# Designing an antibody Fv against ribosomal protein bL33

The surface this antibody covers is made of short strands and the loops around them, with aromatic side chains and prolines lying among positively charged residues. It belongs to bL33, a protein of the bacterial large ribosomal subunit.

Target sequence: MAVSPREKIMLQSTGKTKAGKPTGTFYTTYKNKRNTTDKLNIKKFDPRAWNSETSKCGMHVLFKEKKIPK

Starting Fv: VH: EVQLVQSGAEVKKPGSSVKVSCKASGGSFRYSDFSWVRQAPGQGLEWMGAIMVIYDLTNYAQKFQGRVTITADESTSTAYMELSSLRSEDTAVYYCARQLLMEETGDYWGQGTLVTVSS VL: NFMLTQPHSVSESPGKTVTISCTRSSGSIGETSVQWYQQRPGSAPTTVIYEDSERPSGVPDRFSGSIDSSSNSASLTISGLKTEDEADYYCQSKDFSMGVDVFGGGTKLTVL

A model of the two together, with the target as the first chain:
């Protein structure tokens, strides 16, 4: 029985509010350290992200890996 | 109109648990962030944790990690906070607060729920 | 993380103007949106300012919010003070490093 090493990480939205500030939307997930040395980037819906083309909140943006501080 | 109605006051023994409900009306429940904030007698506001409903994503203040569970039920438009292993210092008014994530509005607050922990 | 520091109390006369400060201990105050809540005795908090300077519907325009990056602080300004403004006031911002909310310690406003 083998246990893969996992690291708890934060995926933080790159979305911006209408005022141009970070939305602060995030979620936590696990990353297998053996398989990935690059930061994870995924596209995900951020309901707080301002979409200047539609003039409405809500759009898909990149979420970027951040370390969870201790 | 957005309204948050919380469950009634509770008296609890040390070592027990309490589950407070927050029934929401108005706005999109799914596109909401619900926070739980408590206030001990004569003290300030203390954030306990939150849930982003769309992702069932919870985050808790370190102080409460392992004792608090925040959930949401879309079918009843109700958020819940459960605090376990109660102690006398958990005596406080517990508030839910709601942010409508796709709207340019401020937060809305429930009326508060007094939880008294006494032996 | 960071702390938000508010004066413990402020007081001023009816009709005058008061400013309540909210100073962030580390990182930039401008990094996240700042909210302000009013709590009258025995009542739930209500939002008076969100997103630094926006007023919810029904909040009088004598309430205003601002950011001062040089002092790393937010301010709530209440002009034309009325006796019903007597309350506790809390600032709030997010700590992105942990994904948590941070509240200031609160300021008791007395209107004499």
């Amino acid at each position: 029985m083998a246990v893969s090493p996992r690291e708890k990480i934060m995926l933080q939205s790159t979305g911006k509010t209408k005022a141009g500030k970070p939305t602060g939307t995030f979620y936590t997930t696990y990353k297998n350290k053996r398989n990935t040395t690059d930061k994870l980037n995924i596209k995900k819906f951020d309901p707080r992200a301002w979409n200047s083309e539609t003039s409405k909140c809500g759009m898909h943006v990149l979420f970027k890996e951040k370390k969870i501080p201790k | 109109e957005v309204q948050l109605v919380q469950s009634g006051a509770e008296v609890k023994k040390p070592g027990s648990s309490v589950k407070v409900s927050c029934k929401a009306s108005g706005g999109s429940f799914r596109y909401s962030d619900f926070s739980w904030v408590r206030q001990a007698p004569g003290q300030g506001l203390e954030w306990m944790g939150a849930i982003m409903v769309i992702y069932d994503l919870t985050n808790y203040a370190q102080k409460f990690q392992g004792r608090v569970t925040i959930t949401a039920d879309e079918s009843t438009s109700t958020a819940y906070m459960e605090l376990s292993s109660l102690r006398s210092e958990d005596t406080a008014v517990y508030y839910c607060a709601r942010q409508l994530l796709m709207e340019e509005t401020g937060d809305y607050w429930g009326q508060g729920t007094l939880v008294t922990v006494s032996s | 993380n960071f702390m938000l520091t508010q004066p413990h109390s402020v007081s001023e006369s009816p009709g005058k103007t008061v400013t309540i400060s909210c100073t962030r201990s580390s990182g930039s105050i401008g990094e996240t949106s700042v909210q302000w809540y009013q709590q009258r005795p025995g009542s739930a908090p209500t939002t008076v300012i969100y997103e630094d300077s926006e007023r919810p519907s029904g909040v009088p325009d004598r309430f205003s919010g601002s950011i001062d990056s040089s002092s790393n602080s937010a301010s709530l300004t209440i002009s034309g003070l009325k006796t019903e403004d007597e309350a506790d006031y809390y600032c709030q911002s997010k700590d992105f490093s942990m994904g948590v909310d941070v509240f200031g310690g609160g300021t008791k406003l007395t209107v004499l």

All structures and binding changes here are computed by a model, and none is measured. Numbering runs sequentially along each chain, without an antibody numbering scheme. Binder residues carry VH or VL, and residues without a prefix are the target's. Each variant is made from, and compared with, the best design so far, called the baseline.

## The aromatic strands and the K21 loop

What happens with VH N59P + VL D52A, when the asparagine rests against F26 and the aspartate forms a salt bridge with K21? Predicted affinity falls, and the model cannot place the binder reliably. Alanine cannot pair with a charge, and proline may strain the CDR-H2 backbone, so either replacement could be responsible.

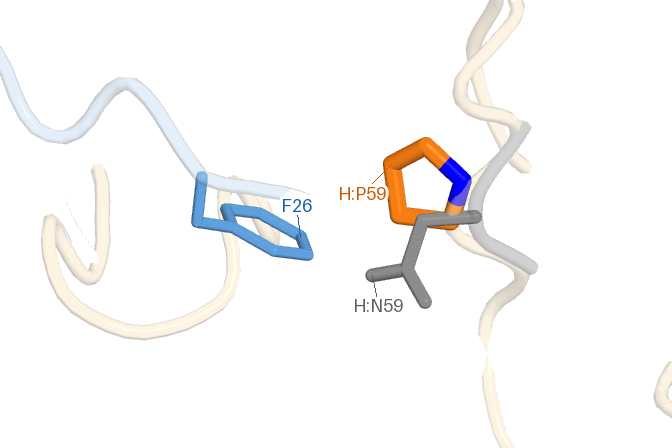
VH N59P beside F26, laid onto the baseline pose, with the old side chain gray, the new one orange and target residues blue. Only one of the repeated predictions is pictured each time, with dashes for its possible hydrogen bonds; the text goes by what most predictions agree on, which may be fewer bonds.

Now take VH Q99E + VH M102L + VL T32Y. The glutamine grazes R48, the methionine lies against F45, P47 and C57, and the threonine has a backbone hydrogen bond with K21. Which way does this go? Computed binding goes down. With no dependable pose, contacts cannot tell us which replacement is at fault.

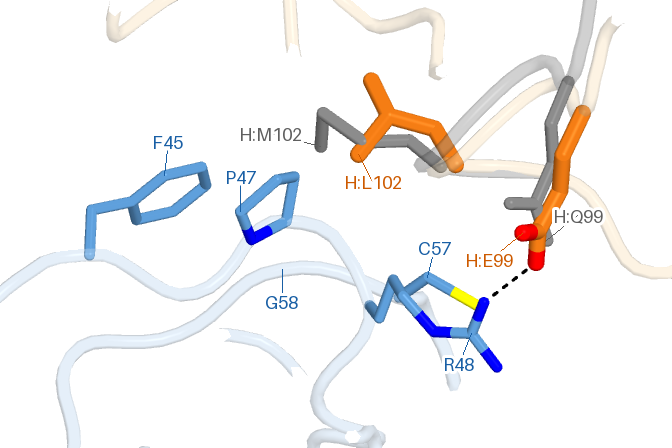
VH M102L and VH Q99E with F45, P47, R48, C57 and G58.

VH Y31 and VH M102 both cover F45 and P47, and the methionine also reaches C57. How does VH Y31V + VH M102D fare? It is disfavored by the calculation, and its placement is uncertain. Valine offers less surface than tyrosine, and aspartate would probably pay to shed water against this nonpolar patch.

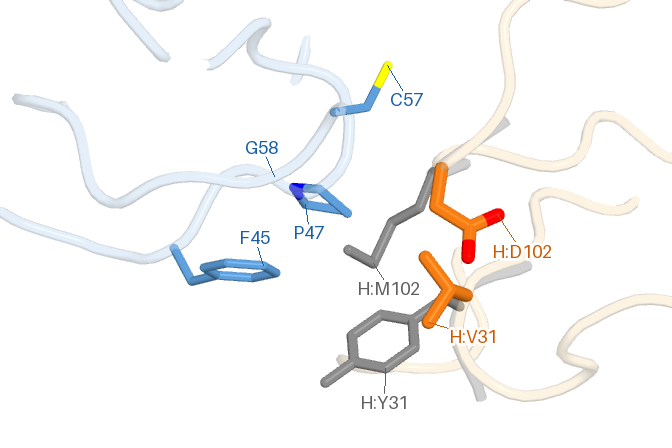
VH M102D and VH Y31V with F45, P47, C57 and G58.

In CDR-H2, VH M52 touches T25 and VH L57 touches Y27. What do you expect from VH M52N + VH L57S? The result is a predicted loss, with no clear binding geometry. A reasonable inference is that the shorter, polar side chains give up useful packing.

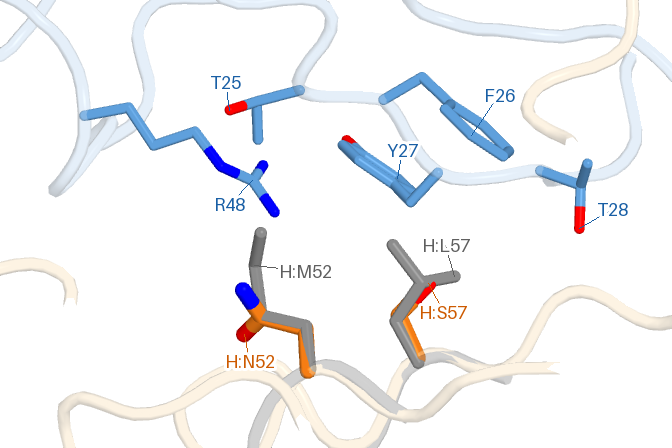
VH L57S and VH M52N, laid onto the baseline pose, near T25, F26, Y27, T28 and R48.

What about VH Y55Q + VH N59V + VL K94Y? The original tyrosine leans on K44 and hydrogen-bonds to the F45 backbone, the asparagine meets F26, and the lysine sits near the like-charged R48. Predicted affinity falls, and no trustworthy pose emerges. Any relief of charge repulsion may be outweighed by lost CDR-H2 contacts or by the bulk of the new ring.

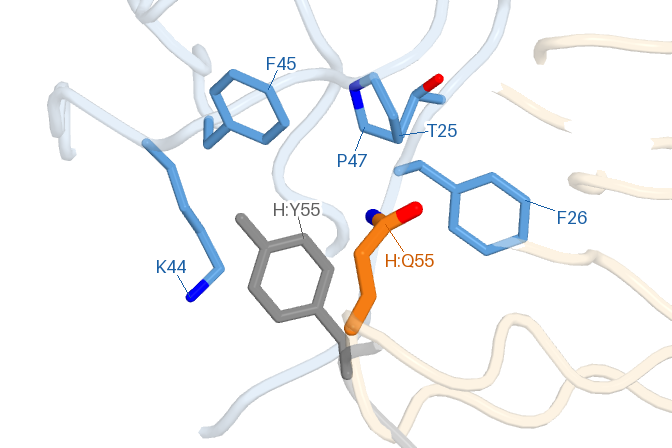
VH Y55Q, laid onto the baseline pose, with T25, F26, K44, F45 and P47.

Does VH M52P + VL T32Q suit the positions that contact T25 and share a backbone hydrogen bond with K21, respectively? The calculation disfavors it and leaves the new contacts unresolved. Proline lacks a backbone NH and could distort CDR-H2, but its effect is not separated from the glutamine's.

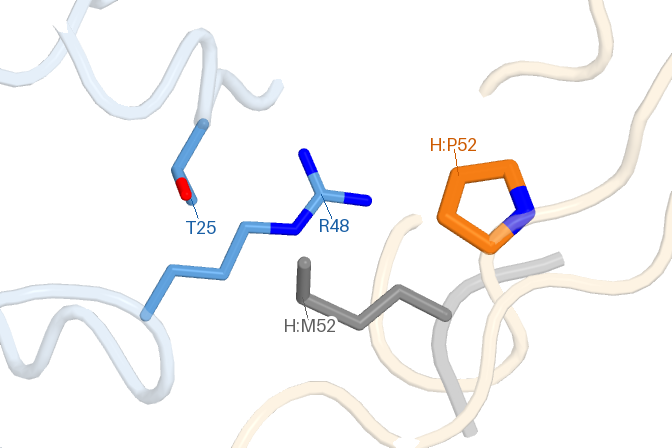
VH M52P with T25 and R48.

VH Y31 lies over F45 and P47, whereas VL G30 only brushes K21. Where does VH Y31A + VL G30P take us? Computed binding goes down, again without a settled pose, so the starting design remains the baseline. Removing the ring probably costs packing, and proline may forbid a loop shape that glycine allows.

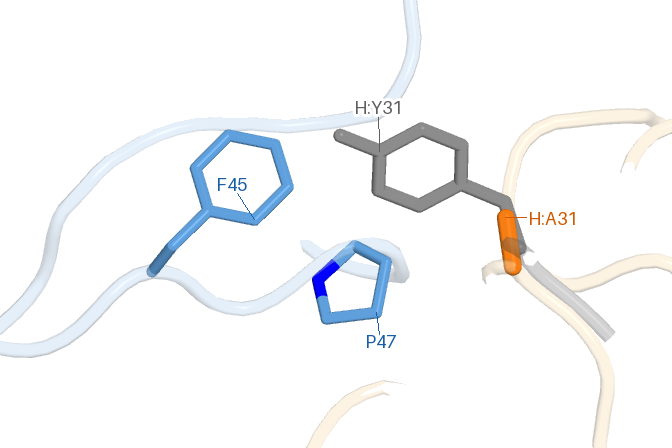
VH Y31A with F45 and P47.

## Around R48 and P22

VH D33, in CDR-H1, forms a salt bridge with R48. What does VH D33Q do on its own? Predicted affinity rises, and this variant becomes the baseline. Glutamine holds R48 through a hydrogen bond. The contacts alone do not explain why that beats a charge pair, but the longer, neutral side chain may fit better or cost less to bury.

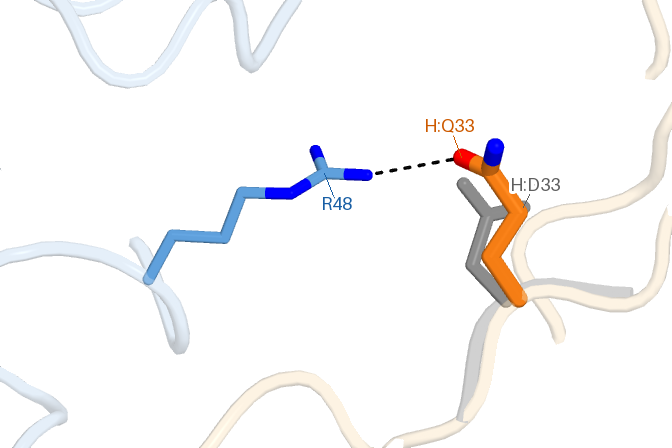
VH D33Q with R48.

In this baseline, VH Q99 hydrogen-bonds to R48, and VL F96 spreads over P22, T23 and G24. How would you rank VH Q99E + VL F96L? It brings a predicted gain, and both replacements are carried forward. VH E99 makes a salt bridge with R48, while VL L96 stays against P22 and adds a backbone hydrogen bond with Q12. Elsewhere, VH E104 comes into contact with C57. The charge pair plausibly helps, although VH Q99E also appeared in an earlier disfavored combination and cannot take the credit alone.

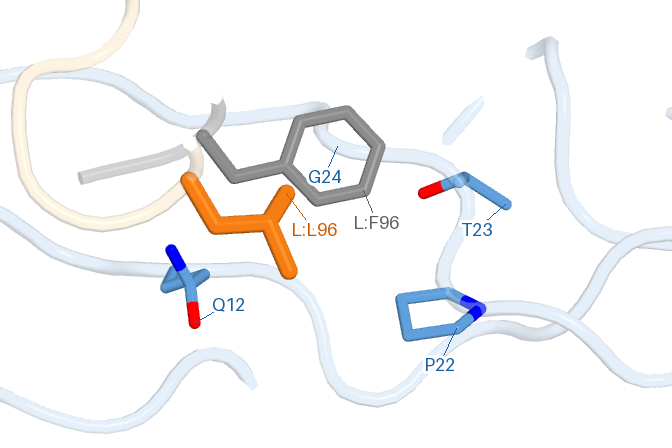
VL F96L with Q12, P22, T23 and G24.

VH E99Q + VH M102L + VL S33E alters the glutamate paired with R48, the methionine on F45, P47 and C57, and a serine at the fringe of K21. What follows? Computed binding goes down sharply, and the binder has no reliable placement. Giving up the salt bridge is a likely cost, though the other replacements may add to it.

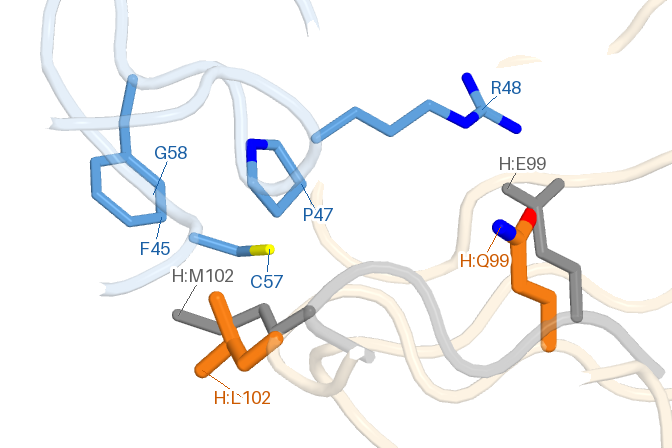
VH M102L and VH E99Q with F45, P47, R48, C57 and G58.

How does the target respond to VH Q33R + VH L101E + VL E31I? The glutamine hydrogen-bonds to R48, the leucine presses on P47 and R48, and the VL glutamate hardly reaches P22. The predicted loss is large, with no well-defined complex. Arginine would bring positive charge up to R48, and glutamate at VH 101 would put a charge where nonpolar packing had been; both could hurt.

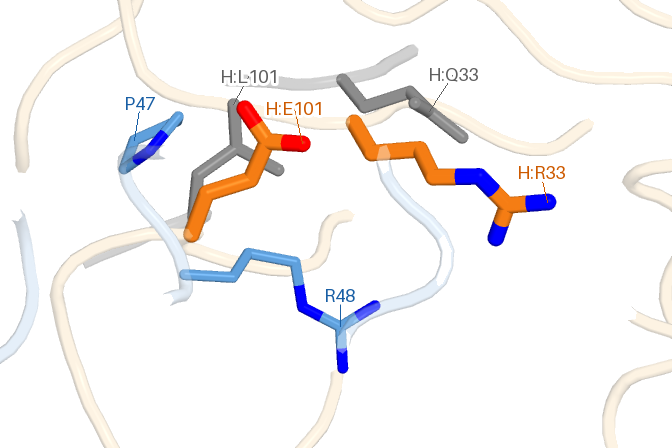
VH L101E and VH Q33R with P47 and R48.

Consider VH L101I + VL S33D + VL L96I. VH L101 sits on P47 and R48, VL S33 skims K21, and VL L96 touches P22 and has its backbone hydrogen bond with Q12. What is your guess? The variant is strongly disfavored by the calculation, and its contacts cannot be read with confidence. Isoleucine branches closer to the backbone than leucine and may fit these loops poorly, but the added acid could also be responsible.

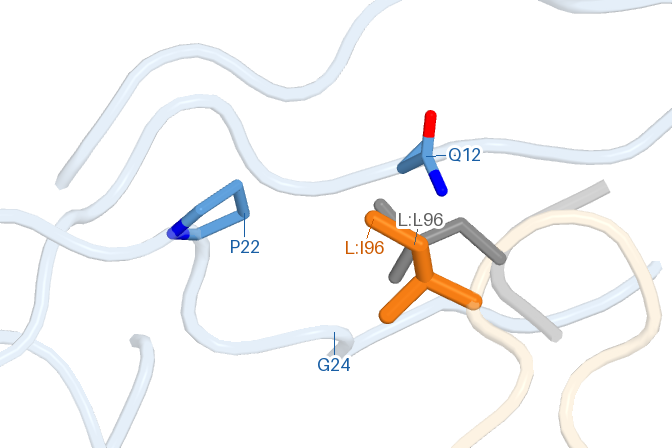
VL L96I with Q12, P22 and G24.

## The F26 and C57 patches

VH L57 now contacts F26 and Y27, while VH M102 spans F45, P47 and C57. What comes of VH L57I + VH M102L? Predicted affinity is about the same, and the baseline stays. The isoleucine keeps only Y27 and the leucine only P47. Meanwhile, VH Y31 gains packing against P47 and VH E104 hydrogen-bonds to the K18 backbone, which may offset the lost contacts.

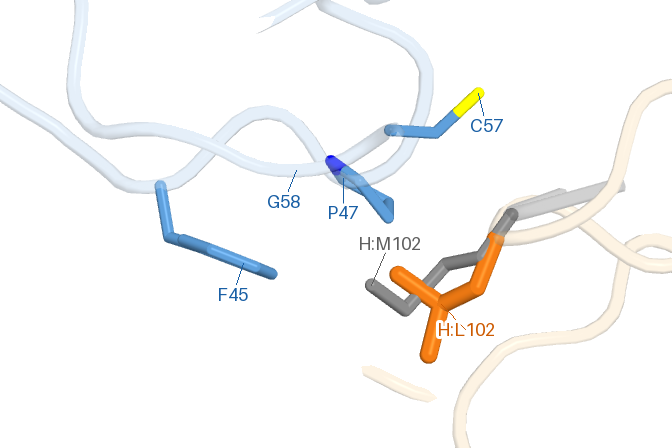
VH M102L with F45, P47, C57 and G58.

And VH L57A + VH E104L + VL G99L? Beforehand, the leucine lies on F26 and Y27, the glutamate meets C57, and the glycine scarcely reaches M10 and F26. Computed binding goes up, and all three replacements enter the baseline.

VL L99 now nestles against M10, F26 and P69, and VH L104 against K18 and C57. VH A57 retains F26, while VH Y55 picks up Y27 and VH Y31 gains contact with P47. The backbone hydrogen bonds of VL G30 with K21 and VL L96 with Q12 are lost. Broader nonpolar coverage probably outweighs them, although no replacement is tested alone.

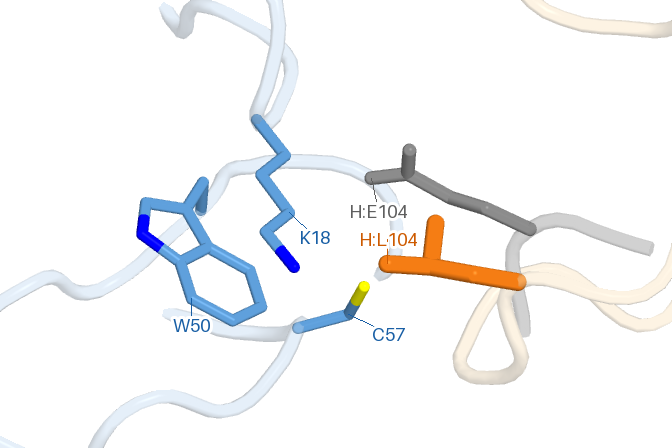
VH E104L with K18, W50 and C57.

One methionine, VH M102, covers F45, P47 and C57, and another, VL M98, rests on P69. What if we make VH M102L + VL M98Y? Predicted affinity falls steeply. The leucine keeps F45 and P47 but loses C57, and the tyrosine finds no lasting contact. Since VH M102L was tolerated alongside VH L57I, suspicion leans toward the lost P69 packing, though the baseline has changed since then.

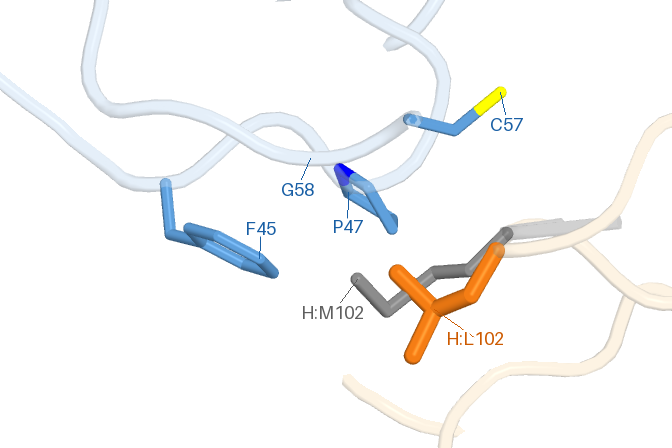
VH M102L beside F45, P47, C57 and G58.

VH A57 touches F26, while VL S33 and VL S97 only graze K21 and P69, respectively. How does VH A57G + VL S33R + VL S97G compare? It gives a large predicted loss. The pose shifts, VH G57 has no stable contact, and VL G97 still only grazes P69. VL K94 is no longer near R48, but VL R33 now puts its own positive charge there. Repulsion, lost packing and glycine's flexibility could all contribute.

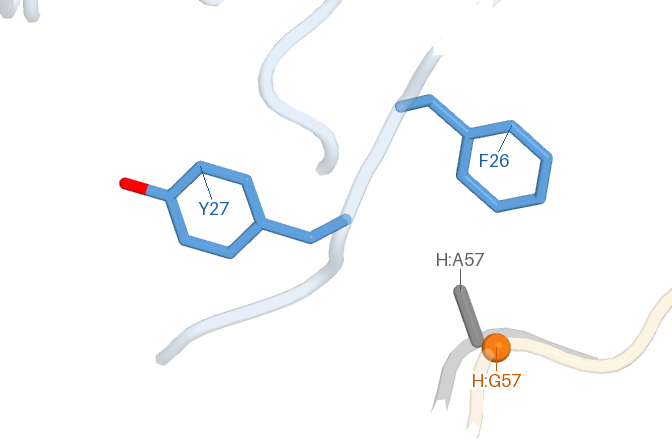
VH A57G with F26 and Y27.

What does VH M102Y do by itself, placing a ring where methionine meets F45, P47 and C57? Computed binding goes down by a wide margin. Tyrosine keeps F45 and C57 but loses P47. Here the cause is a single replacement, and it suggests that a flexible chain follows this uneven patch better than a rigid ring.

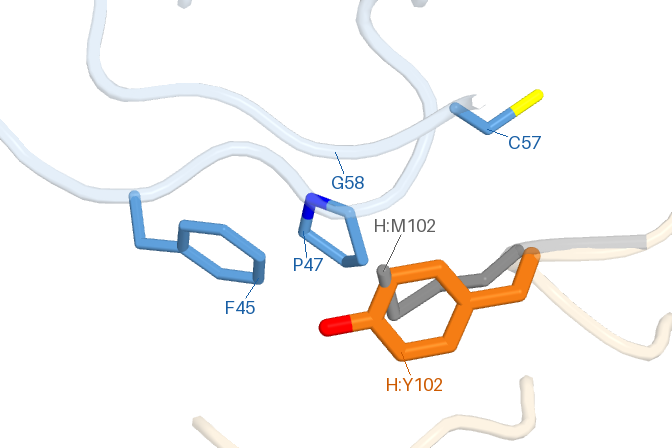
VH M102Y with F45, P47, C57 and G58.

Where would you place VH Y55M + VH A57V + VH L104F? The tyrosine contacts Y27 and K44 and hydrogen-bonds to the F45 backbone, the alanine touches F26, and the leucine meets K18 and C57. The calculation disfavors this variant. VH M55 keeps Y27 and K44 and adds F63 but loses the hydrogen bond, VH V57 reaches both F26 and Y27, and VH F104 has no persistent contact. The added packing apparently fails to repay those losses.

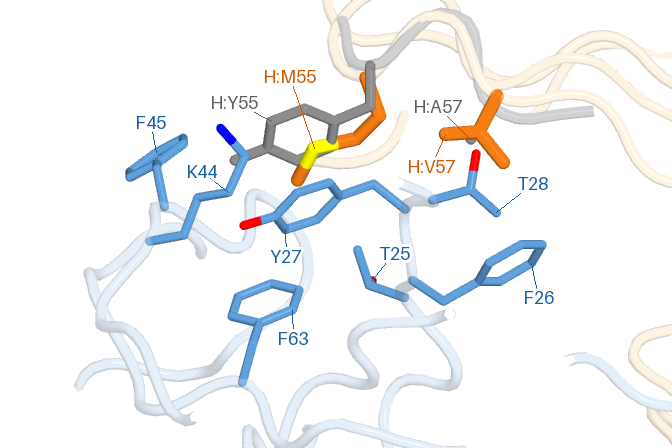
VH Y55M and VH A57V with target residues including F26, Y27, K44, F45 and F63.

## The whole interface

The best design carries VH D33Q + VH L57A + VH Q99E + VH E104L + VL F96L + VL G99L. Its predicted affinity is far above that of the start, and its interface is modelled with confidence.

Its sequence: VH: EVQLVQSGAEVKKPGSSVKVSCKASGGSFRYSQFSWVRQAPGQGLEWMGAIMVIYDATNYAQKFQGRVTITADESTSTAYMELSSLRSEDTAVYYCARELLMELTGDYWGQGTLVTVSS VL: NFMLTQPHSVSESPGKTVTISCTRSSGSIGETSVQWYQQRPGSAPTTVIYEDSERPSGVPDRFSGSIDSSSNSASLTISGLKTEDEADYYCQSKDLSMLVDVFGGGTKLTVL

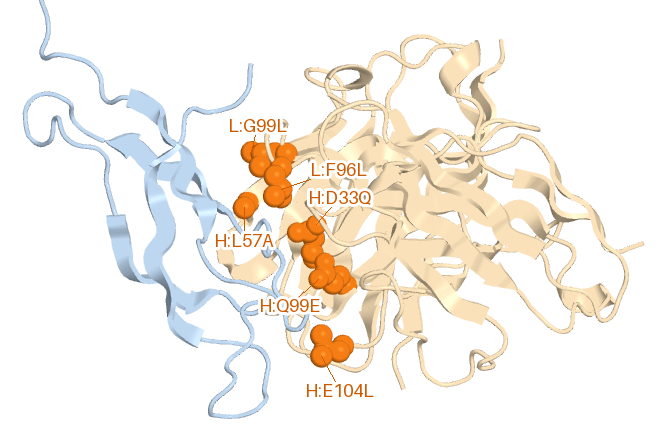
The final complex, with the target pale blue, the binder pale orange and side chains that differ from the start as orange spheres.

So what does bL33 want from a binder? At R48, the predictions favor a neutral hydrogen-bonding glutamine at VH 33, a glutamate at VH 99 for the salt bridge, and leucine packed alongside at VH 101. At K21, the best design retains the salt bridge from VL D52 and the backbone hydrogen bond of VL T32.

Elsewhere, the predictions favor closely fitted nonpolar side chains. VH Y31 and the flexible VH M102 cover F45 and P47, VH L104 meets K18 and C57, and VL L96, VL M98 and VL L99 together cover P22, P69, M10 and F26. In CDR-H2, VH M52 lies on T25 and VH Y55 combines packing with a hydrogen bond, while alanine suffices at VH 57 in this setting.

The clearest thing to avoid is tyrosine at VH 102. With less certainty, because the replacements came in groups, the predictions also argue against new positive charge near R48, proline at VH 52, VH 59 or VL 30, charged residues at VL 33, small side chains at VH 31, and aromatic rings at VH 104 or VL 98.